Substitutions in an antibody Fv against a DUF7768 protein

The target is a DUF7768 domain-containing protein from Thermoanaerobacteraceae. Its site is a mostly helical surface where leucines lie among charged side chains.

Target sequence: MSKFVYICHPYSANPSANKVKFYKIFRFIKNNFKEVVPFSPVHAFGEFYDDRKEEDRREVLKLCTDVLKRCDEVWVFGNWQSSEGCRLEVKTAENEGIKVRFFNDEEVGL

Starting antibody Fv: VH: QITLKESGPTLVKPTQTLTLTCTVSGFSLTSYYVHWIRQPPGKALEWLGVIELDGSTDYNAAFMSRLTITKDNSKNQVVLTMNNMDPVDTATYYCARRQPNQTRLDYWGQGTLVTVSS VL: DIQMTQSPSSLSASVGDRVTITCKASQDVLIFVAWYQQKPGKAPKLLIYDASIRFTGVPDRFSGSGYGTDFTFTISSLQPEDIATYFCQQGFDIPTTFGQGTKLEIK

Computed backbone of the complex, before any changes:
């Protein structure tokens, strides 16, 4: 049975560049892990919401944490400690007892 | 150096309109949100509202019928207007800044005490 | 509106003591709680954000923790300059709301 994996990587500081990184992370996972279904919150929600608007930001945070809670694991990439969204996602996983796995940039080719 | 400074009248009569100006330095109003918060003497801080990068606003529902926040990016000024002042509106008024996509108010002005009395 | 209930309302402690202040949110605010220090006649200063992250220049003795509705702020070894009022803020939902504050005094 496939594992659902939430992709955690910074986004808001540089949306265009970081969206490309989410794509590269997705490809890395699909190429190296056969029984994993990666979920990209950026590609799932990014076209519907402007994270800079207060109402949209609250809604996106709720949607992302709801999906994260239904994933089997959270996989963390990049300089996640500098990102509020990533810090929330890691903390949510810890609070829910969801396994968190960290990757360095060399492993992924970022 | 990042600074915010509130200015305006310190005494206002009941029913009058309060106008306060927050003048900012060390950052751009095109890059940061500015909030207005007040603190009645001996009481908790109360959030009044925020003006966002594009000039759109959100107000505390408790005050929104008499509250207006505007800004002039080129003058580095954010203006609070509050109609129909009452003695219960006596408070120290602060402006504070917030980065987009962050929740914290990282820099605050020194505040200005506004007394509402006859 | 999300209410932030802070405890205790006042506290007296000796230099070197460990001080703990709590804040309870009436609704889930995830990690979005900040802690501020306010000295008499001065503007609030940000100490902790996202429940546990120290703001730039804040000494290590200040810390925070929590998730959801229950949040804790700790001064590990109280210093004389820490005399102030401390308050929490939830930044998750509008209106952003503040605890009533904890006045900290040195014995």
């Amino acid at each position: 049975m496939s594992k659902f994996v939430y992709i955690c990587h910074p986004y808001s500081a540089n949306p265009s560049a970081n969206k490309v990184k989410f794509y590269k992370i997705f490809r890395f996972i699909k190429n190296n892990f056969k029984e994993v279904v990666p979920f990209s919150p950026v590609h799932a929600f990014g076209e519907f919401y402007d994270d800079r608007k207060e109402e949209d930001r609250r809604e996106v945070l709720k949607l992302c944490t709801d999906v994260l809670k239904r994933c089997d694991e959270v996989w963390v990439f990049g300089n996640w400690q500098s990102s509020e969204g990533c810090r929330l996602e890691v903390k949510t996983a810890e609070n829910e007892g969801i396994k968190v796995r960290f990757f360095n940039d060399e492993e992924v080719g970022l | 150096q990042i600074t915010l400074k509130e200015s305006g009248p310190t005494l206002v009569k009941p029913t009058q309109t309060l106008t306060l100006t927050c003048t900012v330095s060390g950052f751009s109003l095109t890059s940061y949100y500015v909030h207005w918060i007040r603190q009645p003497p001996g009481k908790a801080l109360e959030w009044l509202g925020v003006i966002e990068l594009d000039g759109s606003t959100d107000y505390n529902a408790a005050f929104m019928s008499r509250l207006t926040i505007t800004k002039d990016n080129s003058k580095n000024q954010v203006v609070l207007t509050m109609n129909n002042m009452d003695p219960v509106d006596t408070a120290t008024y602060y402006c504070a800044r917030r980065q987009p996509n962050q929740t914290r108010l990282d820099y605050w002005g020194q505040g200005t005490l506004v007394t509402v009395s006859s | 509106d999300i209410q932030m209930t802070q405890s205790p309302s006042s506290l007296s402690a000796s230099v070197g003591d460990r001080v703990t202040i709590t804040c309870k949110a009436s609704q889930d605010v995830l990690i979005f709680v900040a802690w501020y220090q306010q000295k008499p006649g001065k503007a609030p200063k940000l100490l902790i954000y996202d429940a546990s992250i120290r703001f730039t220049g804040v000494p290590d003795r200040f810390s925070g923790s929590g998730y959801g509705t229950d949040f804790t702020f700790t001064i590990s070894s109280l210093q004389p300059e820490d005399i102030a009022t401390y308050f929490c803020q939830q930044g998750f939902d509008i209106p952003t709301t503040f605890g009533q504050g904890t006045k900290l005094e040195i014995k």

Structures and outcomes alike are computed: the score of a predicted interface, not an experiment, settles each comparison. Numbering runs sequentially along each chain rather than by an antibody scheme. Binder residues are marked VH or VL, and numbered residues without a mark belong to the target. Each candidate makes one substitution in the baseline, the best design so far, and is compared with it.

1. VL Phe92, in CDR-L3, rests against the target's Lys62. What happens when VL p.Phe92Glu offers that lysine a negative charge? The candidate ranks worse, and the starting design remains the baseline. The prediction gives no reliable placement for the complex, so the glutamate's contacts are unknown. A ring lying along the lysine's hydrocarbon stem may be worth more here than a possible charge pair.

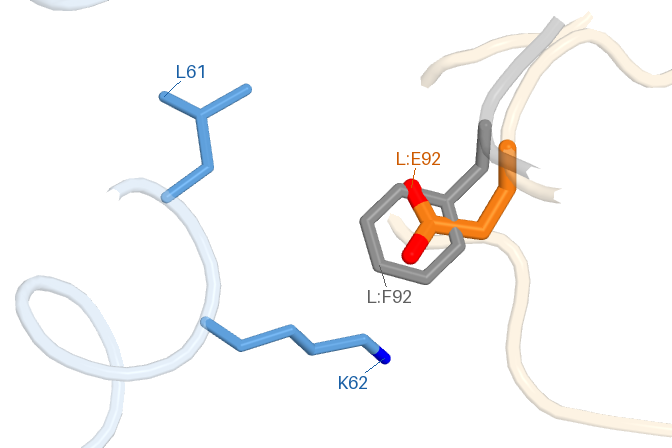
VL p.Phe92Glu is shown with the old side chain in gray, the new one in orange, and target Leu61 and Lys62 in blue. The close-ups each come from a single predicted structure, whose polar contacts are dashed; the text follows the consensus of the predictions, so the two can differ.

2. VL Ile31, in CDR-L1, touches Leu88 and Lys91. How does the larger, aromatic side chain of VL p.Ile31Tyr fare? It is expected to give a weaker binder, so isoleucine stays. The modelled arrangement is too uncertain to show new contacts. One plausible reading is that a long, rigid phenol fits poorly in a space suited to isoleucine's compact, branched shape.

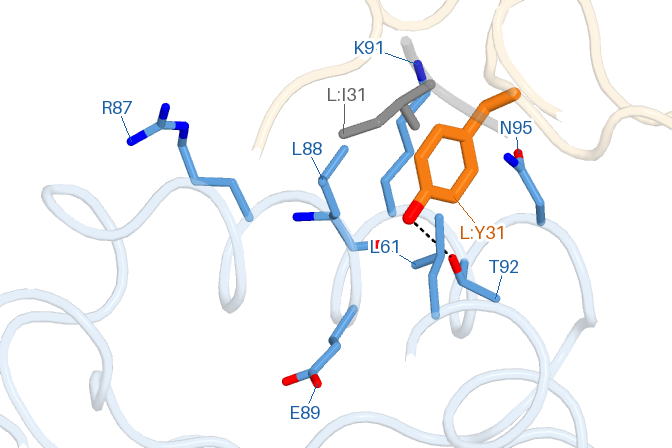
VL p.Ile31Tyr is shown with target residues including Leu88, Lys91 and Thr92.

3. VH Tyr33, in CDR-H1, forms a hydrogen bond to the backbone of Arg52. What does VH p.Tyr33Ile do? The substitution is predicted to be harmful and is set aside. No trustworthy pose emerges, but an isoleucine side chain cannot form hydrogen bonds. Losing that link is a likely cause, although the loss of the ring could also matter.

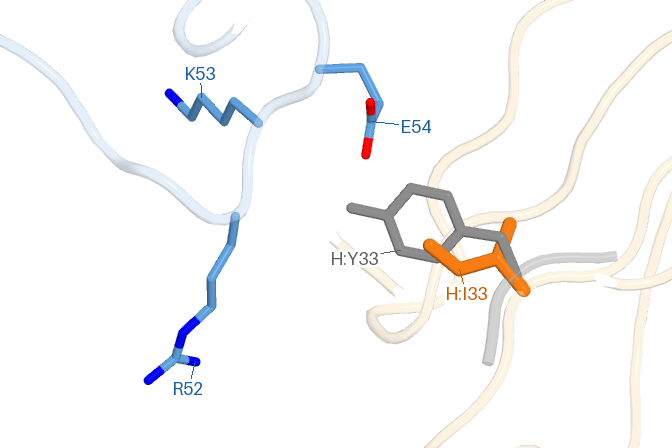
VH p.Tyr33Ile appears beside target Arg52, Lys53 and Glu54.

4. VH Glu52, in CDR-H2, sits close to another negative charge, the target's Glu54. Where does VH p.Glu52Tyr rank? It comes out ahead in the prediction and becomes the baseline. The tyrosine lies against Glu54, which already has a salt bridge partner in VH Arg98. The gain probably comes from replacing a repulsive charge with a neutral packing surface, though this candidate cannot separate the two effects.

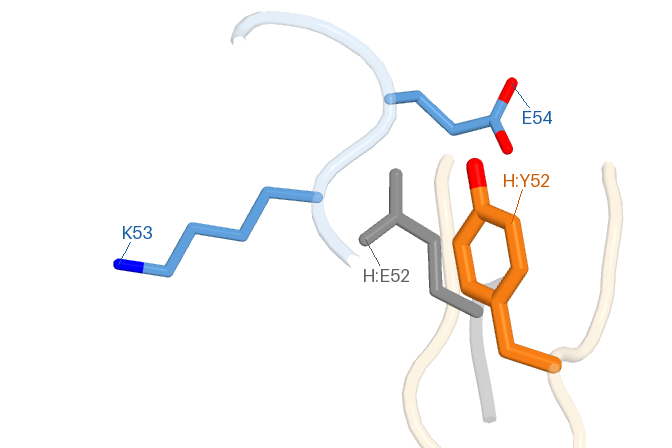
VH p.Glu52Tyr is drawn with target Lys53 and Glu54.

5. VH Gln102, in CDR-H3, is hydrogen-bonded to Arg87. What follows from VH p.Gln102Glu, which keeps the shape and adds a charge? The candidate ranks far better, and the glutamate is carried forward. It forms a salt bridge with Arg87, while also lying near the like-charged Glu84, and VL Ile53 loses its contact with Arg87. The new charge pair appears to outweigh both costs comfortably.

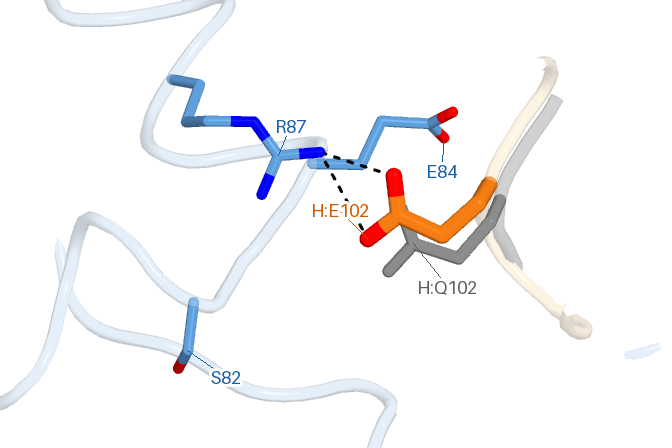
VH p.Gln102Glu is shown near target Ser82, Glu84 and Arg87.

6. VL Phe32, in CDR-L1, nestles against Leu61, Glu84 and Leu88. How does a different ring, introduced by VL p.Phe32His, compare? It is far inferior by the score, and phenylalanine is retained. The complex cannot be placed with confidence. Histidine is smaller and more polar, so it probably covers the two leucines less well and costs more to remove from water.

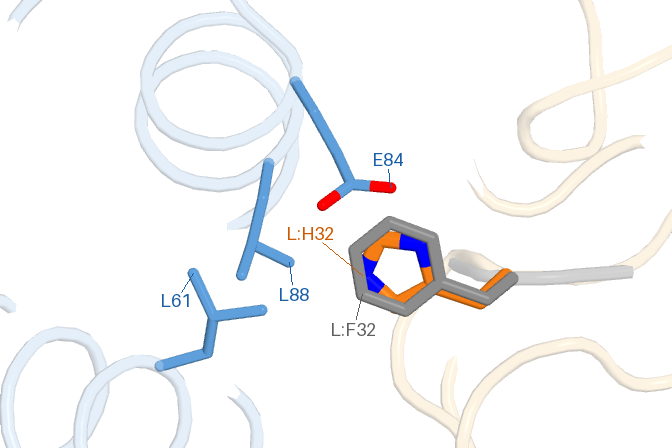
VL p.Phe32His is laid onto the baseline's pose, with target Leu61, Glu84 and Leu88.

7. VH Glu102 now pairs with Arg87 and sits near Glu84. What is the effect of shortening it by one methylene group with VH p.Glu102Asp? The candidate comes out behind in the prediction, leaving glutamate in place. Aspartate keeps both the salt bridge and the nearby like charge, so the contacts do not explain the difference. The longer side chain may simply meet the arginine at a better angle.

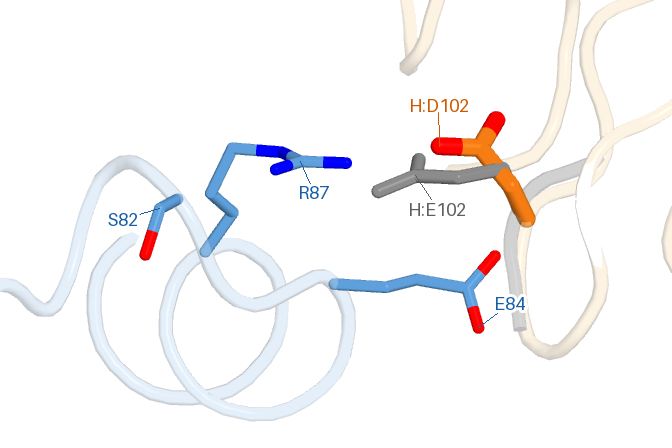
VH p.Glu102Asp appears with target Ser82, Glu84 and Arg87.

8. VL Phe32 meets Leu61, Glu84 and Leu88 with a flat ring. What if VL p.Phe32Ile supplies a branched hydrocarbon instead? This candidate ranks worse and is dropped. Isoleucine only grazes Leu61 and Glu84 and no longer packs against Leu88. Elsewhere, VH Asn101 trades its packing against Arg57 for a backbone hydrogen bond, and VH Thr103 gains a hydrogen bond to Glu84. These apparently do not make up for the ring, suggesting that the position needs breadth as well as hydrophobicity.

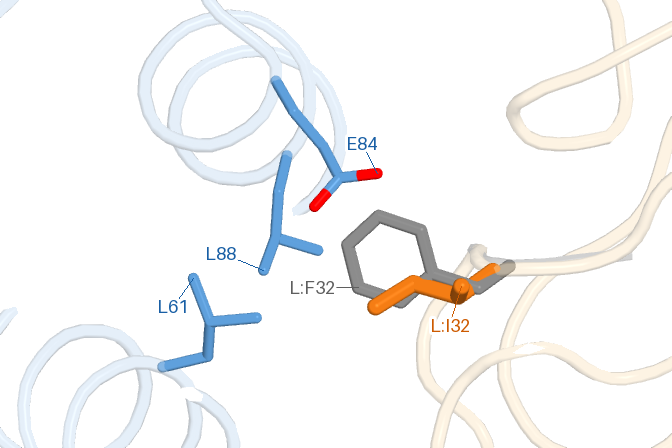
VL p.Phe32Ile is drawn beside target Leu61, Glu84 and Leu88.

9. VL Leu30, also in CDR-L1, lies against Lys62 and Leu88. How does VL p.Leu30Asn, similar in size but polar, perform? It is expected to make a much weaker binder, so the baseline keeps leucine. With the pose uncertain, no new contacts can be assigned. An amide next to Leu88 would probably give up hydrogen bonds to water without finding replacements.

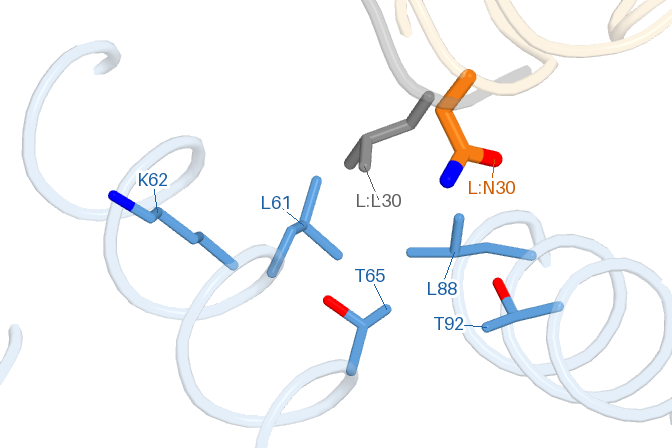
VL p.Leu30Asn is shown among target Leu61, Lys62, Thr65, Leu88 and Thr92.

10. VL Phe32 touches the acidic Glu84 as well as Leu61 and Leu88. What comes of placing a positive charge there with VL p.Phe32Arg? The candidate ranks far worse, and the baseline is unchanged. The prediction settles on no dependable arrangement. Although arginine could in principle pair with Glu84, burying its charged group beside the leucines is likely to cost more than that pairing returns.

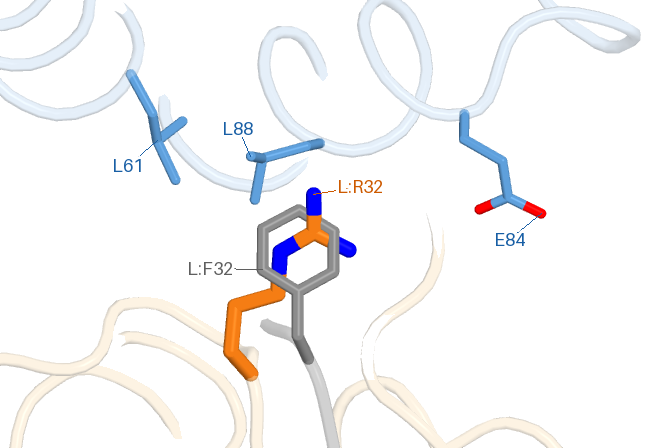
VL p.Phe32Arg appears with target Leu61, Glu84 and Leu88.

11. VH Asn101, in CDR-H3, leans on Arg57. What does a bulky aromatic side chain do here, as in VH p.Asn101Phe? The substitution is predicted to be helpful and joins the baseline. Phenylalanine keeps the contact with Arg57 and reaches the target's loop residues Ser12, Ala13, Asp51 and Arg52, while VL Leu30 picks up a contact with Leu61. The ring seems to fill space that asparagine leaves open. Even polar residues offer backbone and carbon atoms for such packing.

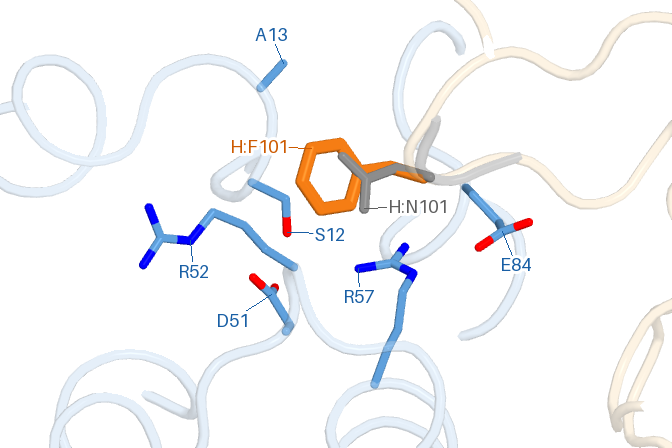
VH p.Asn101Phe is shown with target residues including Ser12, Ala13, Asp51, Arg52 and Arg57.

12. VH Phe101 now spans Ser12, Ala13, Asp51, Arg52 and Arg57. How does the design respond when VH p.Phe101Gly exchanges that bulk for flexibility? It is inferior by the score, so phenylalanine remains. Glycine loses those contacts and merely brushes Glu84. This supports the idea that the ring's packing is what helps, although a looser CDR-H3 could add to the loss.

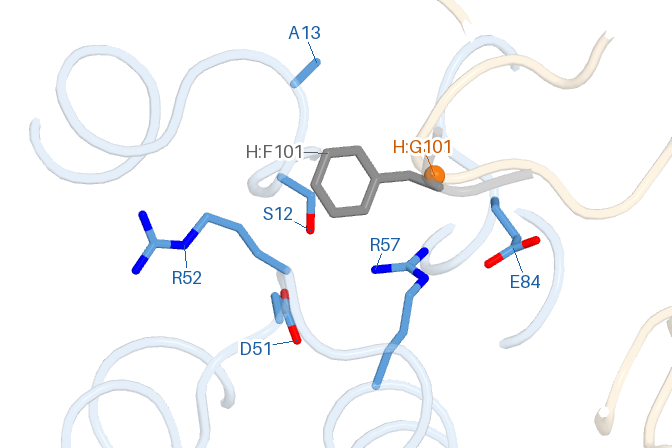
VH p.Phe101Gly is drawn with target Ser12, Ala13, Asp51, Arg52, Arg57 and Glu84.

13. VH Glu102 still forms its salt bridge with Arg87, close to Glu84. With phenylalanine now next door, what does the reversal VH p.Glu102Gln bring? The candidate falls behind in the prediction, and glutamate is kept. Glutamine avoids the like charge but makes only a hydrogen bond to Arg87. In both backgrounds, then, pairing with the arginine seems to matter more than escaping repulsion from Glu84.

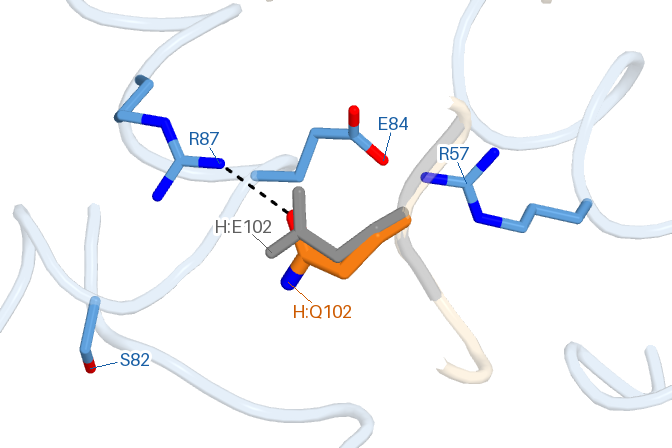
VH p.Glu102Gln appears near target Arg57, Ser82, Glu84 and Arg87.

14. VL Asp28, in CDR-L1, makes a salt bridge with Lys62. Does lengthening it through VL p.Asp28Glu matter? The substitution is predicted to be harmless, ranking about level with the baseline, which keeps aspartate. Glutamate lies against Lys62 without the salt bridge. Either the packing compensates, or this particular charge pair contributes little.

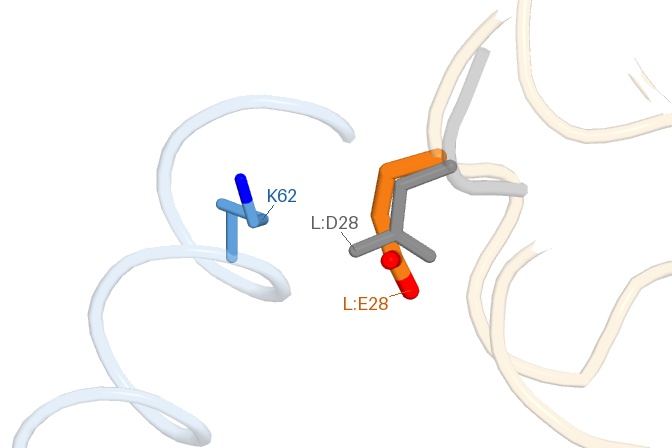
VL p.Asp28Glu is shown beside target Lys62.

15. VL Ile31 continues to contact Leu88 and Lys91. How does its isomer compare in VL p.Ile31Leu? The candidate ranks worse and is not carried forward. Leucine touches the same residues, so the contacts leave the result unexplained. Taken with the tyrosine candidate, it suggests a preference for isoleucine's particular shape, which branches next to the backbone.

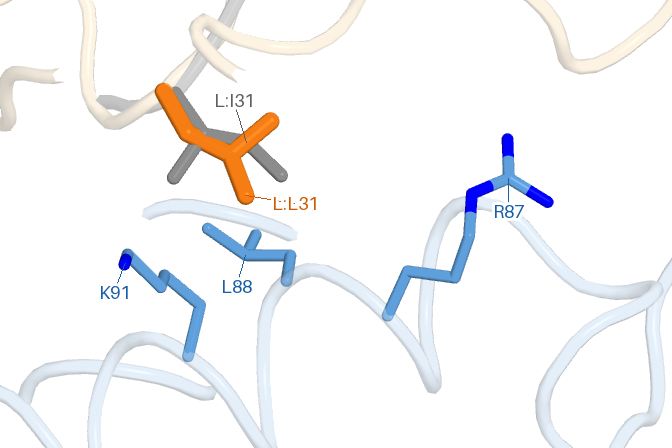
VL p.Ile31Leu is drawn with target Arg87, Leu88 and Lys91.

16. VL Phe32 sits against Leu61, Glu84 and Leu88. What happens when VL p.Phe32Tyr adds a hydroxyl to its ring? The result is expected to be a much weaker binder, and phenylalanine stays. Tyrosine preserves the packing and forms a hydrogen bond to Glu84, but the backbone hydrogen bond between VH Thr103 and Glu84 disappears. The hydroxyl may draw Glu84 away from a more useful partner or be costly to bury. A new hydrogen bond has to be weighed against whatever it displaces.

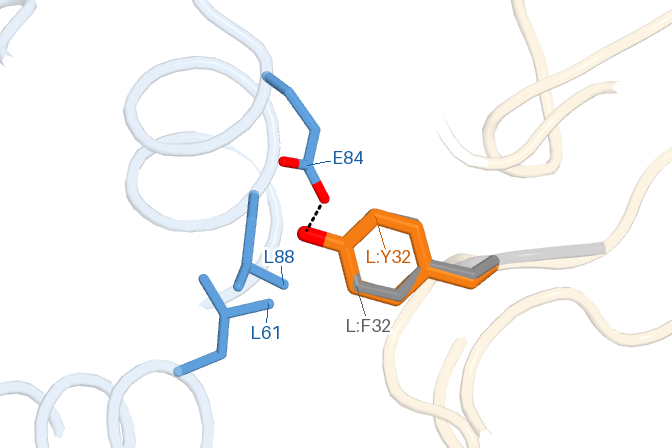
VL p.Phe32Tyr appears beside target Leu61, Glu84 and Leu88.

17. VH Thr103, in CDR-H3, holds Glu84 through a backbone hydrogen bond. What is the effect of the long, positive side chain in VH p.Thr103Lys? The candidate is superior by the score and becomes the baseline. Lysine keeps the backbone bond, packs along Glu84 and forms a salt bridge with it, and the like charges of VL Asp50 and Glu84 are no longer close. Together these changes probably outweigh the lysine's nearness to the positive Arg57.

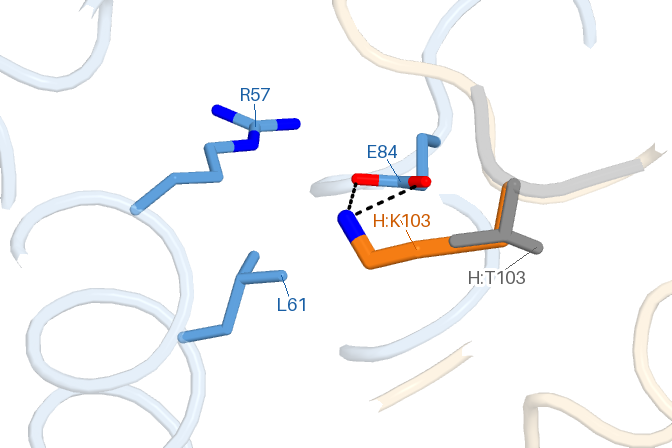
VH p.Thr103Lys is shown with target Arg57, Leu61 and Glu84.

The best design overall carries VH p.Glu52Tyr, VH p.Asn101Phe, VH p.Gln102Glu and VH p.Thr103Lys, with VL unchanged. It ranks far better than the starting design, and its interface is predicted with confidence.

Its sequence: VH: QITLKESGPTLVKPTQTLTLTCTVSGFSLTSYYVHWIRQPPGKALEWLGVIYLDGSTDYNAAFMSRLTITKDNSKNQVVLTMNNMDPVDTATYYCARRQPFEKRLDYWGQGTLVTVSS VL: DIQMTQSPSSLSASVGDRVTITCKASQDVLIFVAWYQQKPGKAPKLLIYDASIRFTGVPDRFSGSGYGTDFTFTISSLQPEDIATYFCQQGFDIPTTFGQGTKLEIK

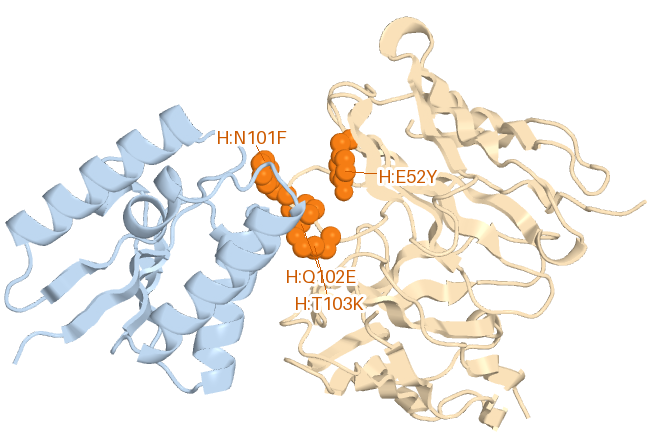
The whole final complex is shown with the target in pale blue, the binder in pale orange, and the side chains that differ from the start as orange spheres.

Against this target, the predictions favor a closely fitted nonpolar surface over Leu61 and Leu88, with complementary charges around it. CDR-L1 supplies that surface through a hydrophobic VL Leu30, a branched VL Ile31 and the plain aromatic ring of VL Phe32. In CDR-H3, they favor a large ring at VH 101 to reach the target's loops, glutamate at VH 102 for Arg87, and lysine at VH 103 for Glu84, with the backbone hydrogen bond intact.

Around this core, the preferred residues are tyrosine at VH 52, against Glu54, tyrosine at VH 33, and phenylalanine at VL 92, which rests on Arg58 in the final model. That model also has salt bridges from VH Arg98 to Glu54, VL Asp50 to Arg87 and VL Asp93 to Arg58, and framework residue VL Tyr67 lies across Lys91, Thr92 and Asn95, but no candidate tests these. Either acidic residue serves at VL 28.

The predictions disfavor polar or charged groups over the leucines, an acid at VH 52 or VL 92, and smaller side chains at VL 32, VH 101 or VH 102. They also give reason for caution with conservative substitutions in the core, where a shifted branch or an added hydroxyl is enough to lower the rank.